Scientist: The target is Prp, a ribosomal processing cysteine protease from Bacillota.

Its sequence is: MIRVEIYRSGDSHKGFEVTGHAGYDDEGRDIVCAAVSILSYTVLNSLEVVAGINSDDIDWSVDEKTGFMKILLQKTCLESNILFKTFETGIKLLLENYSQYISLDYKEV

The starting nanobody is: QLQLVESGGGLVQAGGSMRLSCAASRNDGIILMGWHRQAPGKQRELVAKIPFSLTKYADSVKGRFTISRDNTKNTVYLQMNSLKVEDTAVYYCAAFSLVTGRTYWGQGTQVTVSS

Predicted starting complex, target first:
């Protein structure tokens, strides 16, 4: 199961954490894992490339062996909030058909 | 099958520079590339990662090493400056494929820094 945890502070989204594996397909191609990965990497890179946030202000880590990714911003802005809420929307779309492979929770930070 | 080929290693004097290259045989959804190293008797450790334009470095190489990638050539580079004897290791290229969900490793290239 892929576990998604969205970091909040009030109405602001400050980041997220992704852990685990979906177990949807064993033969080296898991469309649920691929979908979550493209969403998470898109947001990670867009914080710098699209939102213009200084790379030094982005606290991120990735462990590809375990499927772990974590992003946390200390200071948010309109653009980062939009990107993190877009990520949430993408996860909710996946939950409509893959809820046995993905969980979504929230953590106040 | 996706293959990674490192090149550019060899012998260099302390204080010198060296550039490593790693070419992927195809772009099978490669989204993250990076370099790891393994010194004799030690575990493999991260040197640098580049998911696209963002970079992350091990503390021991910050300010001396620069990772970059050319996505049109499916190639990642590691520019190593101000080399130290402690940088002596086998350097491994790594790439994560979105298509397979797996990390692929190169064969490794030896970097030896002499005093």
């Amino acid at each position: 199961m892929i576990r998604v945890e969205i970091y909040r502070s009030g109405d602001s989204h400050k980041g997220f954490e992704v852990t685990g594996h979906a177990g949807y397909d064993d033969e080296g191609r898991d469309i649920v894992c691929a979908a979550v990965s493209i969403l998470s990497y898109t947001v990670l890179n867009s914080l710098e490339v699209v939102a213009g946030i200084n790379s030094d202000d982005i606290d991120w880590s990735v462990d590809e062996k375990t499927g772990f990714m974590k992003i946390l911003l200390q200071k948010t802005c309109l653009e980062s909030n939009i990107l993190f809420k877009t990520f949430e929307t993408g996860i909710k779309l996946l939950l409509e058909n893959y809820s046995q492979y993905i969980s979504l929770d929230y953590k106040e930070v | 099958q996706l293959q990674l080929v490192e090149s550019g290693g060899g012998l260099v004097q302390a204080g010198g520079s060296m550039r490593l290259s790693c070419a992927a045989s195809r772009n099978d959804g490669i989204i993250l590339m990076g370099w790891h190293r393994q010194a004799p008797g030690k575990q493999r450790e991260l040197v640098a990662k580049i998911p696209f334009s963002l970079t992350k470095y091990a503390d021991s190489v910050k300010g001396r090493f620069t990772i970059s990638r050319d996505n049109t050539k499916n190639t990642v580079y590691l520019q190593m400056n101000s080399l130290k004897v402690e940088d002596t290791a086998v350097y491994y290229c790594a790439a994560f494929s979105l298509v397979t969900g797996r990390t692929y490793w190169g064969q490794g290239t030896q970097v030896t820094v002499s005093s």

Where is the site?

Colleague: It covers the target's helical surface from Cys33 to Val49, strand residues Trp60 and Val62, and neighbours including Glu64. All structures and outcomes here are computed rather than measured, so real binding may differ.

Scientist: The first candidate has asparagine in place of the binder's Ile31. Which way does binding move?

Colleague: Downward, in the prediction. Ile31, in CDR1, rests against the target's Tyr41. The variant cannot be placed reliably, so losing that hydrophobic contact is only a possible cause.

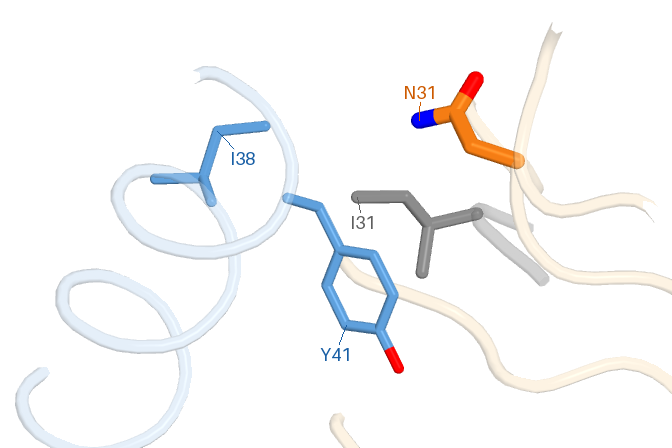
Asparagine (orange) in place of Ile31 (gray), with target Ile38 and Tyr41 (blue). Throughout, dashed lines are the polar contacts of just the one model drawn; the description keeps to bonds found in a majority of the models.

Scientist: True or false: with glutamine in place of Gly101, the nanobody binds less well than the running best.

Colleague: False; predicted binding is far better, making this the running best. The CDR3 glycine has no stable contact, whereas glutamine reaches target Cys33 and hydrogen-bonds to Ser37, probably anchoring the loop. Binder Arg102 also gains a salt bridge to target Glu27.

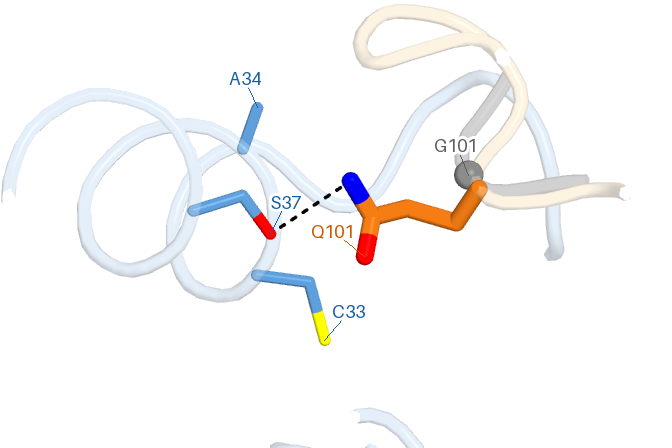
Glutamine in place of Gly101, with target Cys33, Ala34 and Ser37.

Scientist: Should proline in place of Leu54 go into affinity maturation?

Colleague: No; it is predicted to undermine binding. Leu54, in CDR2, contacts target Leu44, Glu48, Ser55 and Trp60, and its backbone hydrogen-bonds to Glu48. Proline meets only Leu44 and Asn45, plausibly because it has less reach and no backbone NH.

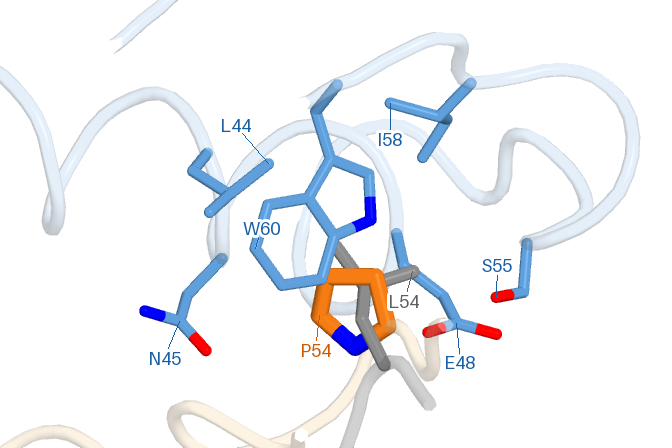
Proline in place of Leu54, with target Leu44, Asn45, Glu48 and Trp60.

Scientist: My budget covers only improvements. Does leucine in place of Pro51, with histidine in place of Arg102, qualify?

Colleague: It doesn't; modelled binding goes down. Leucine keeps proline's contacts with target Tyr41 and Leu44 but loses Trp60, while histidine gives up the salt bridge to Glu27. Either loss could be responsible.

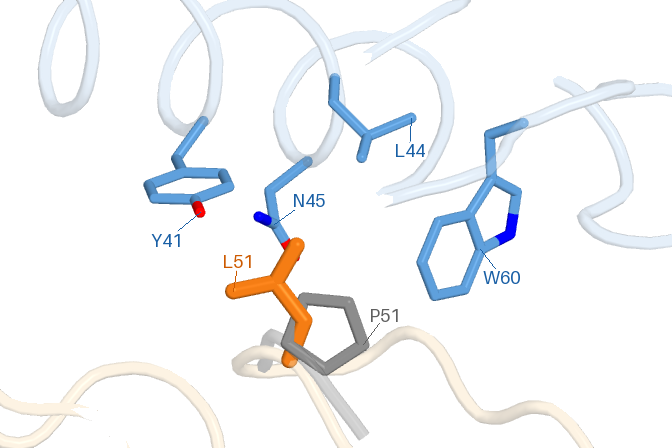
Leucine in place of Pro51, with target Tyr41, Leu44 and Trp60.

Scientist: With tryptophan in place of Ile31 and leucine in place of Thr100, is binding tightened or loosened?

Colleague: Loosened, by the prediction. Tryptophan loses isoleucine's hold on target Tyr41. In CDR3, Leu100 makes a backbone hydrogen bond with target Gly28, which threonine only grazes. Other contacts shift too, so neither mutation can be singled out.

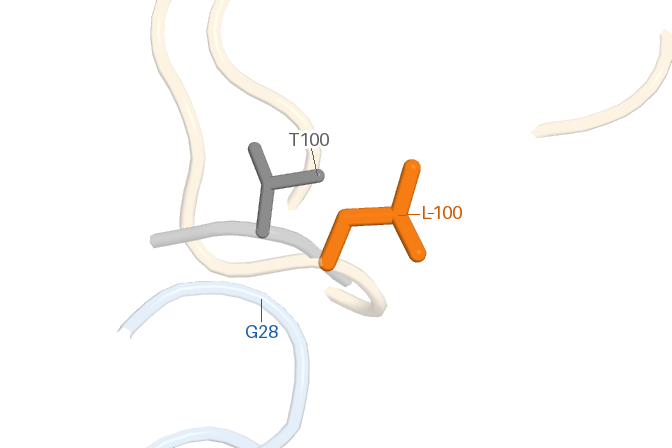
Leucine in place of Thr100, with target Gly28.

Scientist: What direction does binding take with glutamate in place of Leu54?

Colleague: It is predicted to deteriorate sharply. There is no dependable structure to inspect, but a negative charge would presumably sit badly between the target's hydrophobic Leu44 and acidic Glu48.

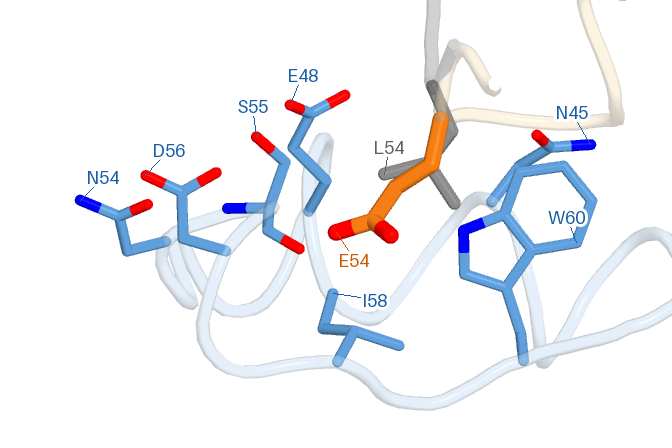
Glutamate in place of Leu54, overlaid on the earlier design's pose, with target Glu48, Ser55 and Trp60.

Scientist: True or false: tyrosine in place of Lys56 falls short of the running best.

Colleague: True, it is expected to bind less well. Both side chains lie against target Trp60, but only the CDR2 lysine hydrogen-bonds to its backbone, suggesting that this bond matters.

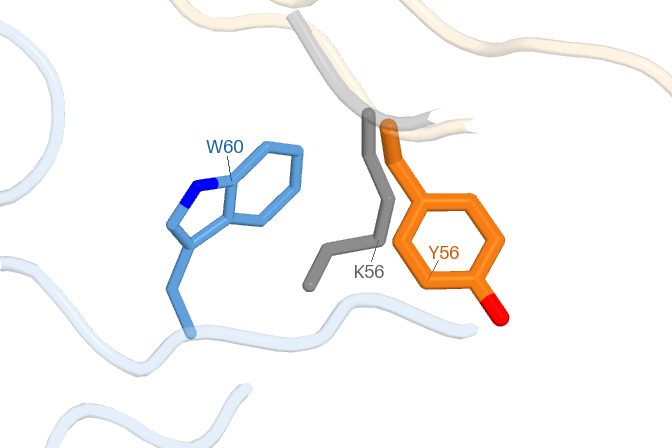
Tyrosine in place of Lys56, with target Trp60.

Scientist: Should serine in place of Phe52, plus leucine in place of Thr100, go forward?

Colleague: No; computed binding is far weaker. Phe52, in CDR2, covers target Asn45 and Val49, while little serine reaches only Asn45. Leu100 finds no lasting partner, and binder Arg102 loses its salt bridge. The missing ring is a plausible cause, though the pairing leaves that open.

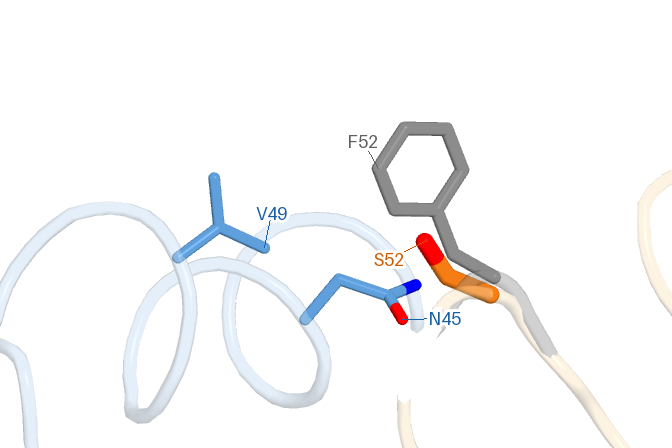
Serine in place of Phe52, with target Asn45 and Val49.

Scientist: Does histidine in place of Phe96 earn a share of the budget?

Colleague: It doesn't; predicted binding is flat, so Phe96 stays. Either ring leans on target Glu64 from CDR3, apparently doing the same job.

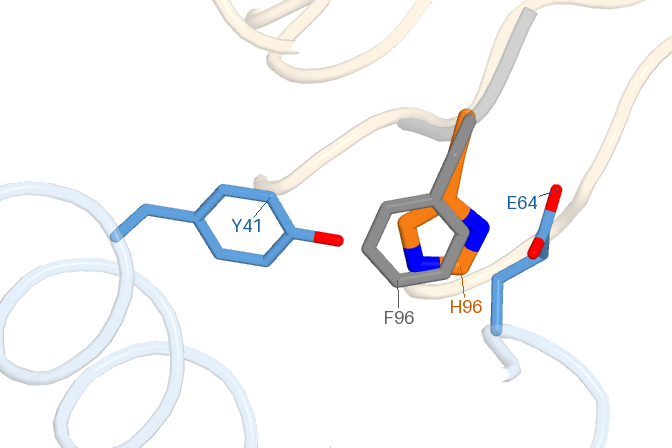
Histidine in place of Phe96, with target Tyr41 and Glu64.

Scientist: Do valine in place of Ile31 and tyrosine in place of Phe52 tighten or loosen binding?

Colleague: They tighten it in the model, and both join the running best. Valine still meets target Tyr41, and tyrosine still covers Asn45 and Val49. Binder Leu98 loses target Ser37 and binder Arg102 loses its salt bridge, so the contacts don't explain the gain, and neither mutation alone can be credited.

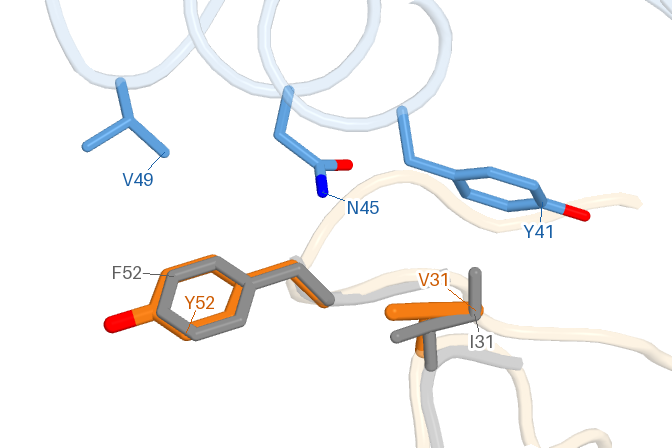
Tyrosine in place of Phe52 and valine in place of Ile31, with target Tyr41, Asn45 and Val49.

Scientist: Which way does tryptophan in place of Leu54 send binding?

Colleague: Steeply downward, as modelled. It keeps leucine's partners, adds target Leu47, Ile53 and Ile58, and hydrogen-bonds to Glu48. Those contacts don't account for the drop; perhaps the bulky ring fits only with strain.

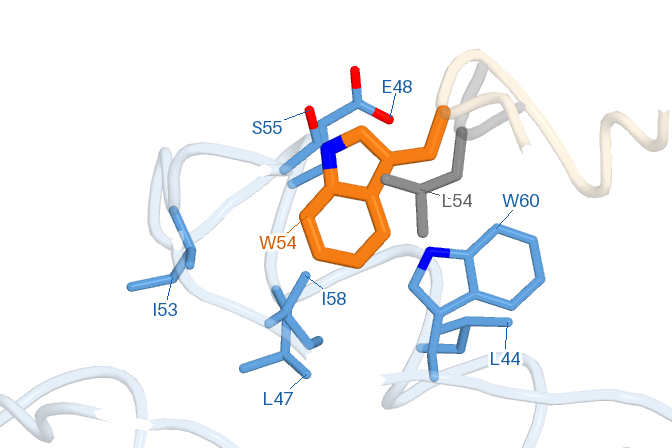
Tryptophan in place of Leu54, with target Leu44, Leu47, Glu48, Ile53 and Ile58.

Scientist: True or false: histidine in place of Leu32 weakens binding.

Colleague: True, and greatly, in the prediction. This CDR1 leucine touches target Tyr41 and Glu64. Histidine hydrogen-bonds to both and also reaches Val62, so contacts alone give no explanation. Burying a polar ring may cost more than those bonds repay.

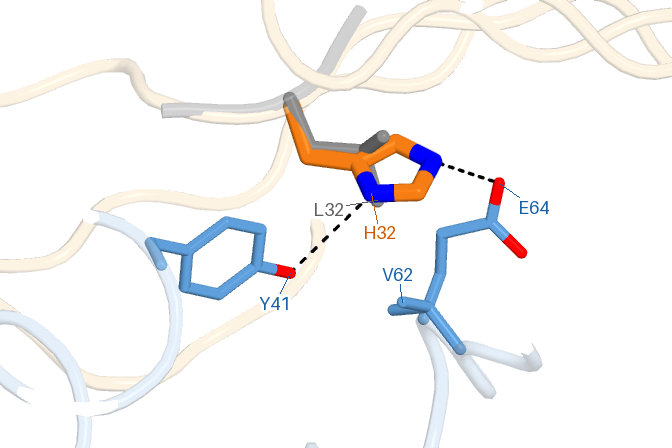
Histidine in place of Leu32, with target Tyr41, Val62 and Glu64.

Scientist: Does phenylalanine in place of Leu98 belong in the maturation round?

Colleague: Yes; it is expected to boost binding and enters the running best. In CDR3, leucine by now contacts only target Ile38. Phenylalanine spans Ala34 as well, probably covering that hydrophobic helix face more fully.

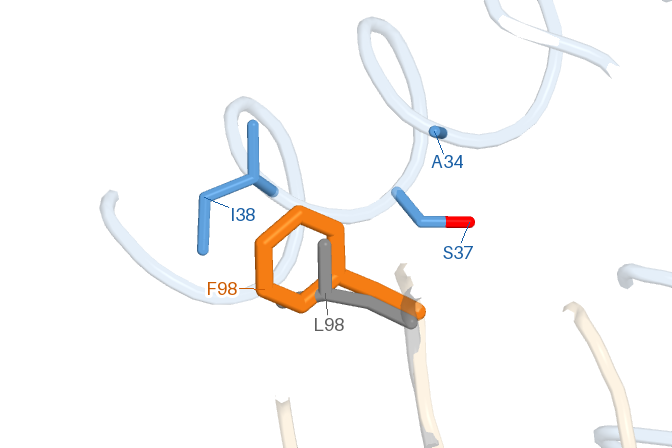
Phenylalanine in place of Leu98, with target Ala34, Ser37 and Ile38.

Scientist: Is a candidate with arginine in place of Pro51 and serine in place of Thr103 worth funding?

Colleague: It isn't; predicted binding falls a long way. Pro51 nestles among target Tyr41, Leu44 and Trp60, while Thr103 merely brushes Glu64. The variant's placement is uncertain, but a long, charged side chain in that hydrophobic patch is the likelier problem.

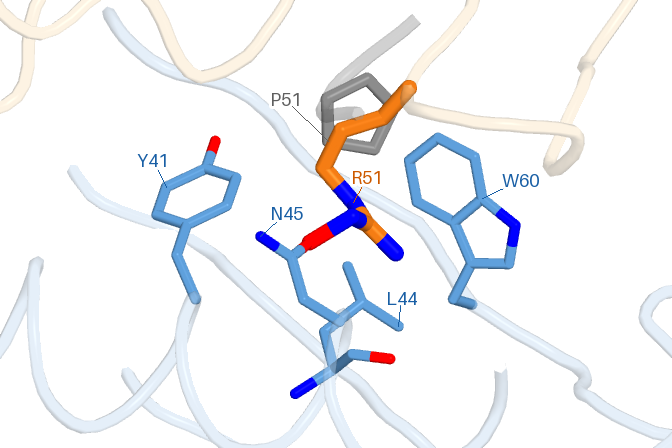
Arginine in place of Pro51, with target Tyr41, Leu44 and Trp60.

Scientist: Is binding tighter or looser with arginine in place of Ser53 and tryptophan in place of Lys56?

Colleague: Looser, as computed. Arginine gives up serine's hydrogen bond to target Glu48 and hardly engages. Tryptophan stays against target Trp60 but lacks lysine's bond to its backbone. Both CDR2 losses may contribute.

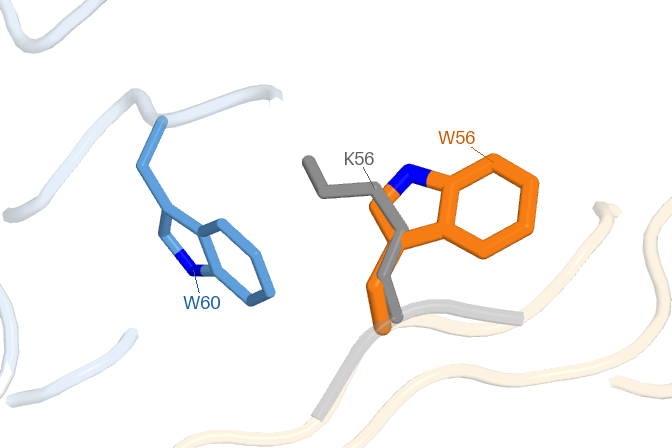
Tryptophan in place of Lys56, with target Trp60.

Scientist: How does binding shift with tyrosine in place of Pro51?

Colleague: Downward, the model suggests. Tyrosine hydrogen-bonds to the backbone of target Tyr41 and adds Asn45, but loses Trp60. Binder Leu32 and Lys49 also shed contacts, as though the larger ring displaces its neighbours.

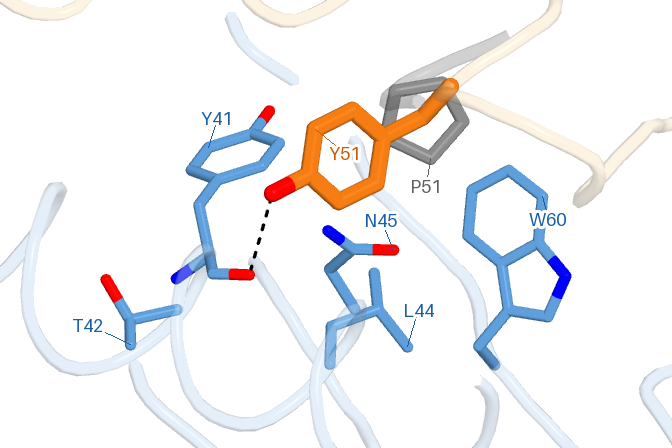
Tyrosine in place of Pro51, with target Tyr41, Leu44, Asn45 and Trp60.

Scientist: True or false: with arginine in place of Phe96 and histidine in place of Gln101, the candidate trails the running best.

Colleague: True, its predicted binding is weaker. Arginine stays against target Glu64 and hydrogen-bonds to its backbone. Histidine keeps target Cys33 but loses the bond to Ser37. That loss may outweigh the gains, though neither mutation appears alone.

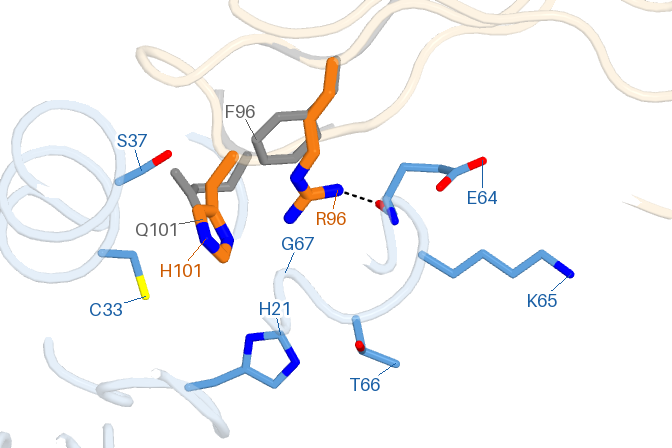
Histidine in place of Gln101 and arginine in place of Phe96, with target Cys33, Ser37 and Glu64.

Scientist: Should tyrosine in place of Phe98 go into the round?

Colleague: It's optional; modelled binding seems unaffected, and Phe98 stays. Both rings cover target Ala34 and Ile38, with no evident role for the hydroxyl.

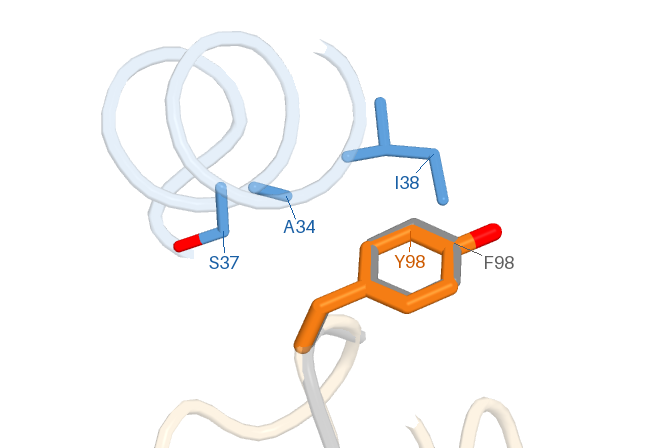
Tyrosine in place of Phe98, with target Ala34, Ser37 and Ile38.

Scientist: Does lysine in place of Thr55 qualify for my budget?

Colleague: It doesn't; expected binding is about level, so threonine remains. Either CDR2 residue only skims target Trp60, probably too lightly to matter.

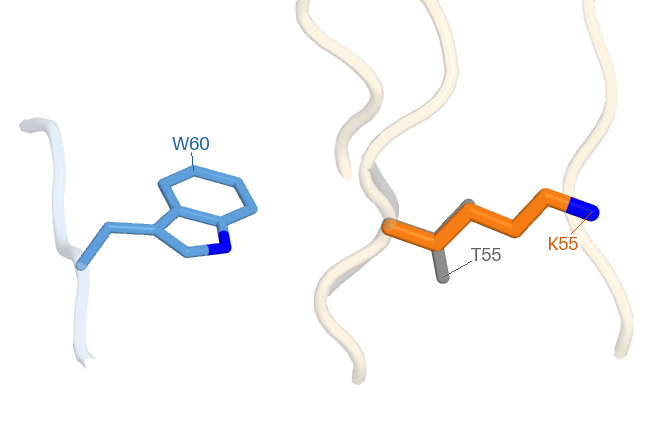
Lysine in place of Thr55, with target Trp60.

Scientist: Which design ranks highest overall?

Colleague: The one carrying Val31, Tyr52, Phe98 and Gln101. It is predicted to bind far better than the start, with a confidently modelled interface.

Its sequence is: QLQLVESGGGLVQAGGSMRLSCAASRNDGIVLMGWHRQAPGKQRELVAKIPYSLTKYADSVKGRFTISRDNTKNTVYLQMNSLKVEDTAVYYCAAFSFVTQRTYWGQGTQVTVSS

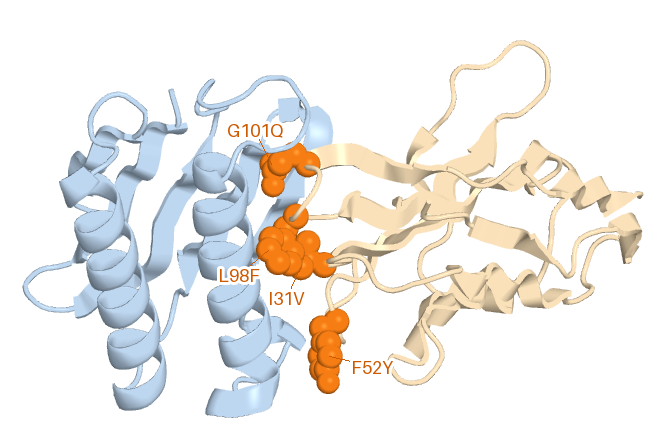
The final complex, with the target pale blue, the binder pale orange and side chains that differ from the start as orange spheres.

Scientist: What does this target want from a binder?

Colleague: The predictions favor modestly sized hydrophobic residues, the binder's Val31, Leu32, Pro51 and Leu54, over the patch formed by target Tyr41, Leu44 and Trp60. They favor aromatic rings at binder position 52, over target Asn45 and Val49, and at 98, over Ala34 and Ile38.

Polar contacts complete the modelled interface: binder Gln101 with target Ser37, Ser53 with target Glu48, Lys56 with the target's Trp60 backbone, and the unvaried Lys49 with target Val62 and Glu64. Binder positions 55 and 96 show some tolerance.

The predictions argue against proline, glutamate or tryptophan at 54, larger residues at 51, polar replacements at 31 or 32, and aromatics at 56. Extra contacts alone are a poor guide, since size and polarity also appear to need to suit the site.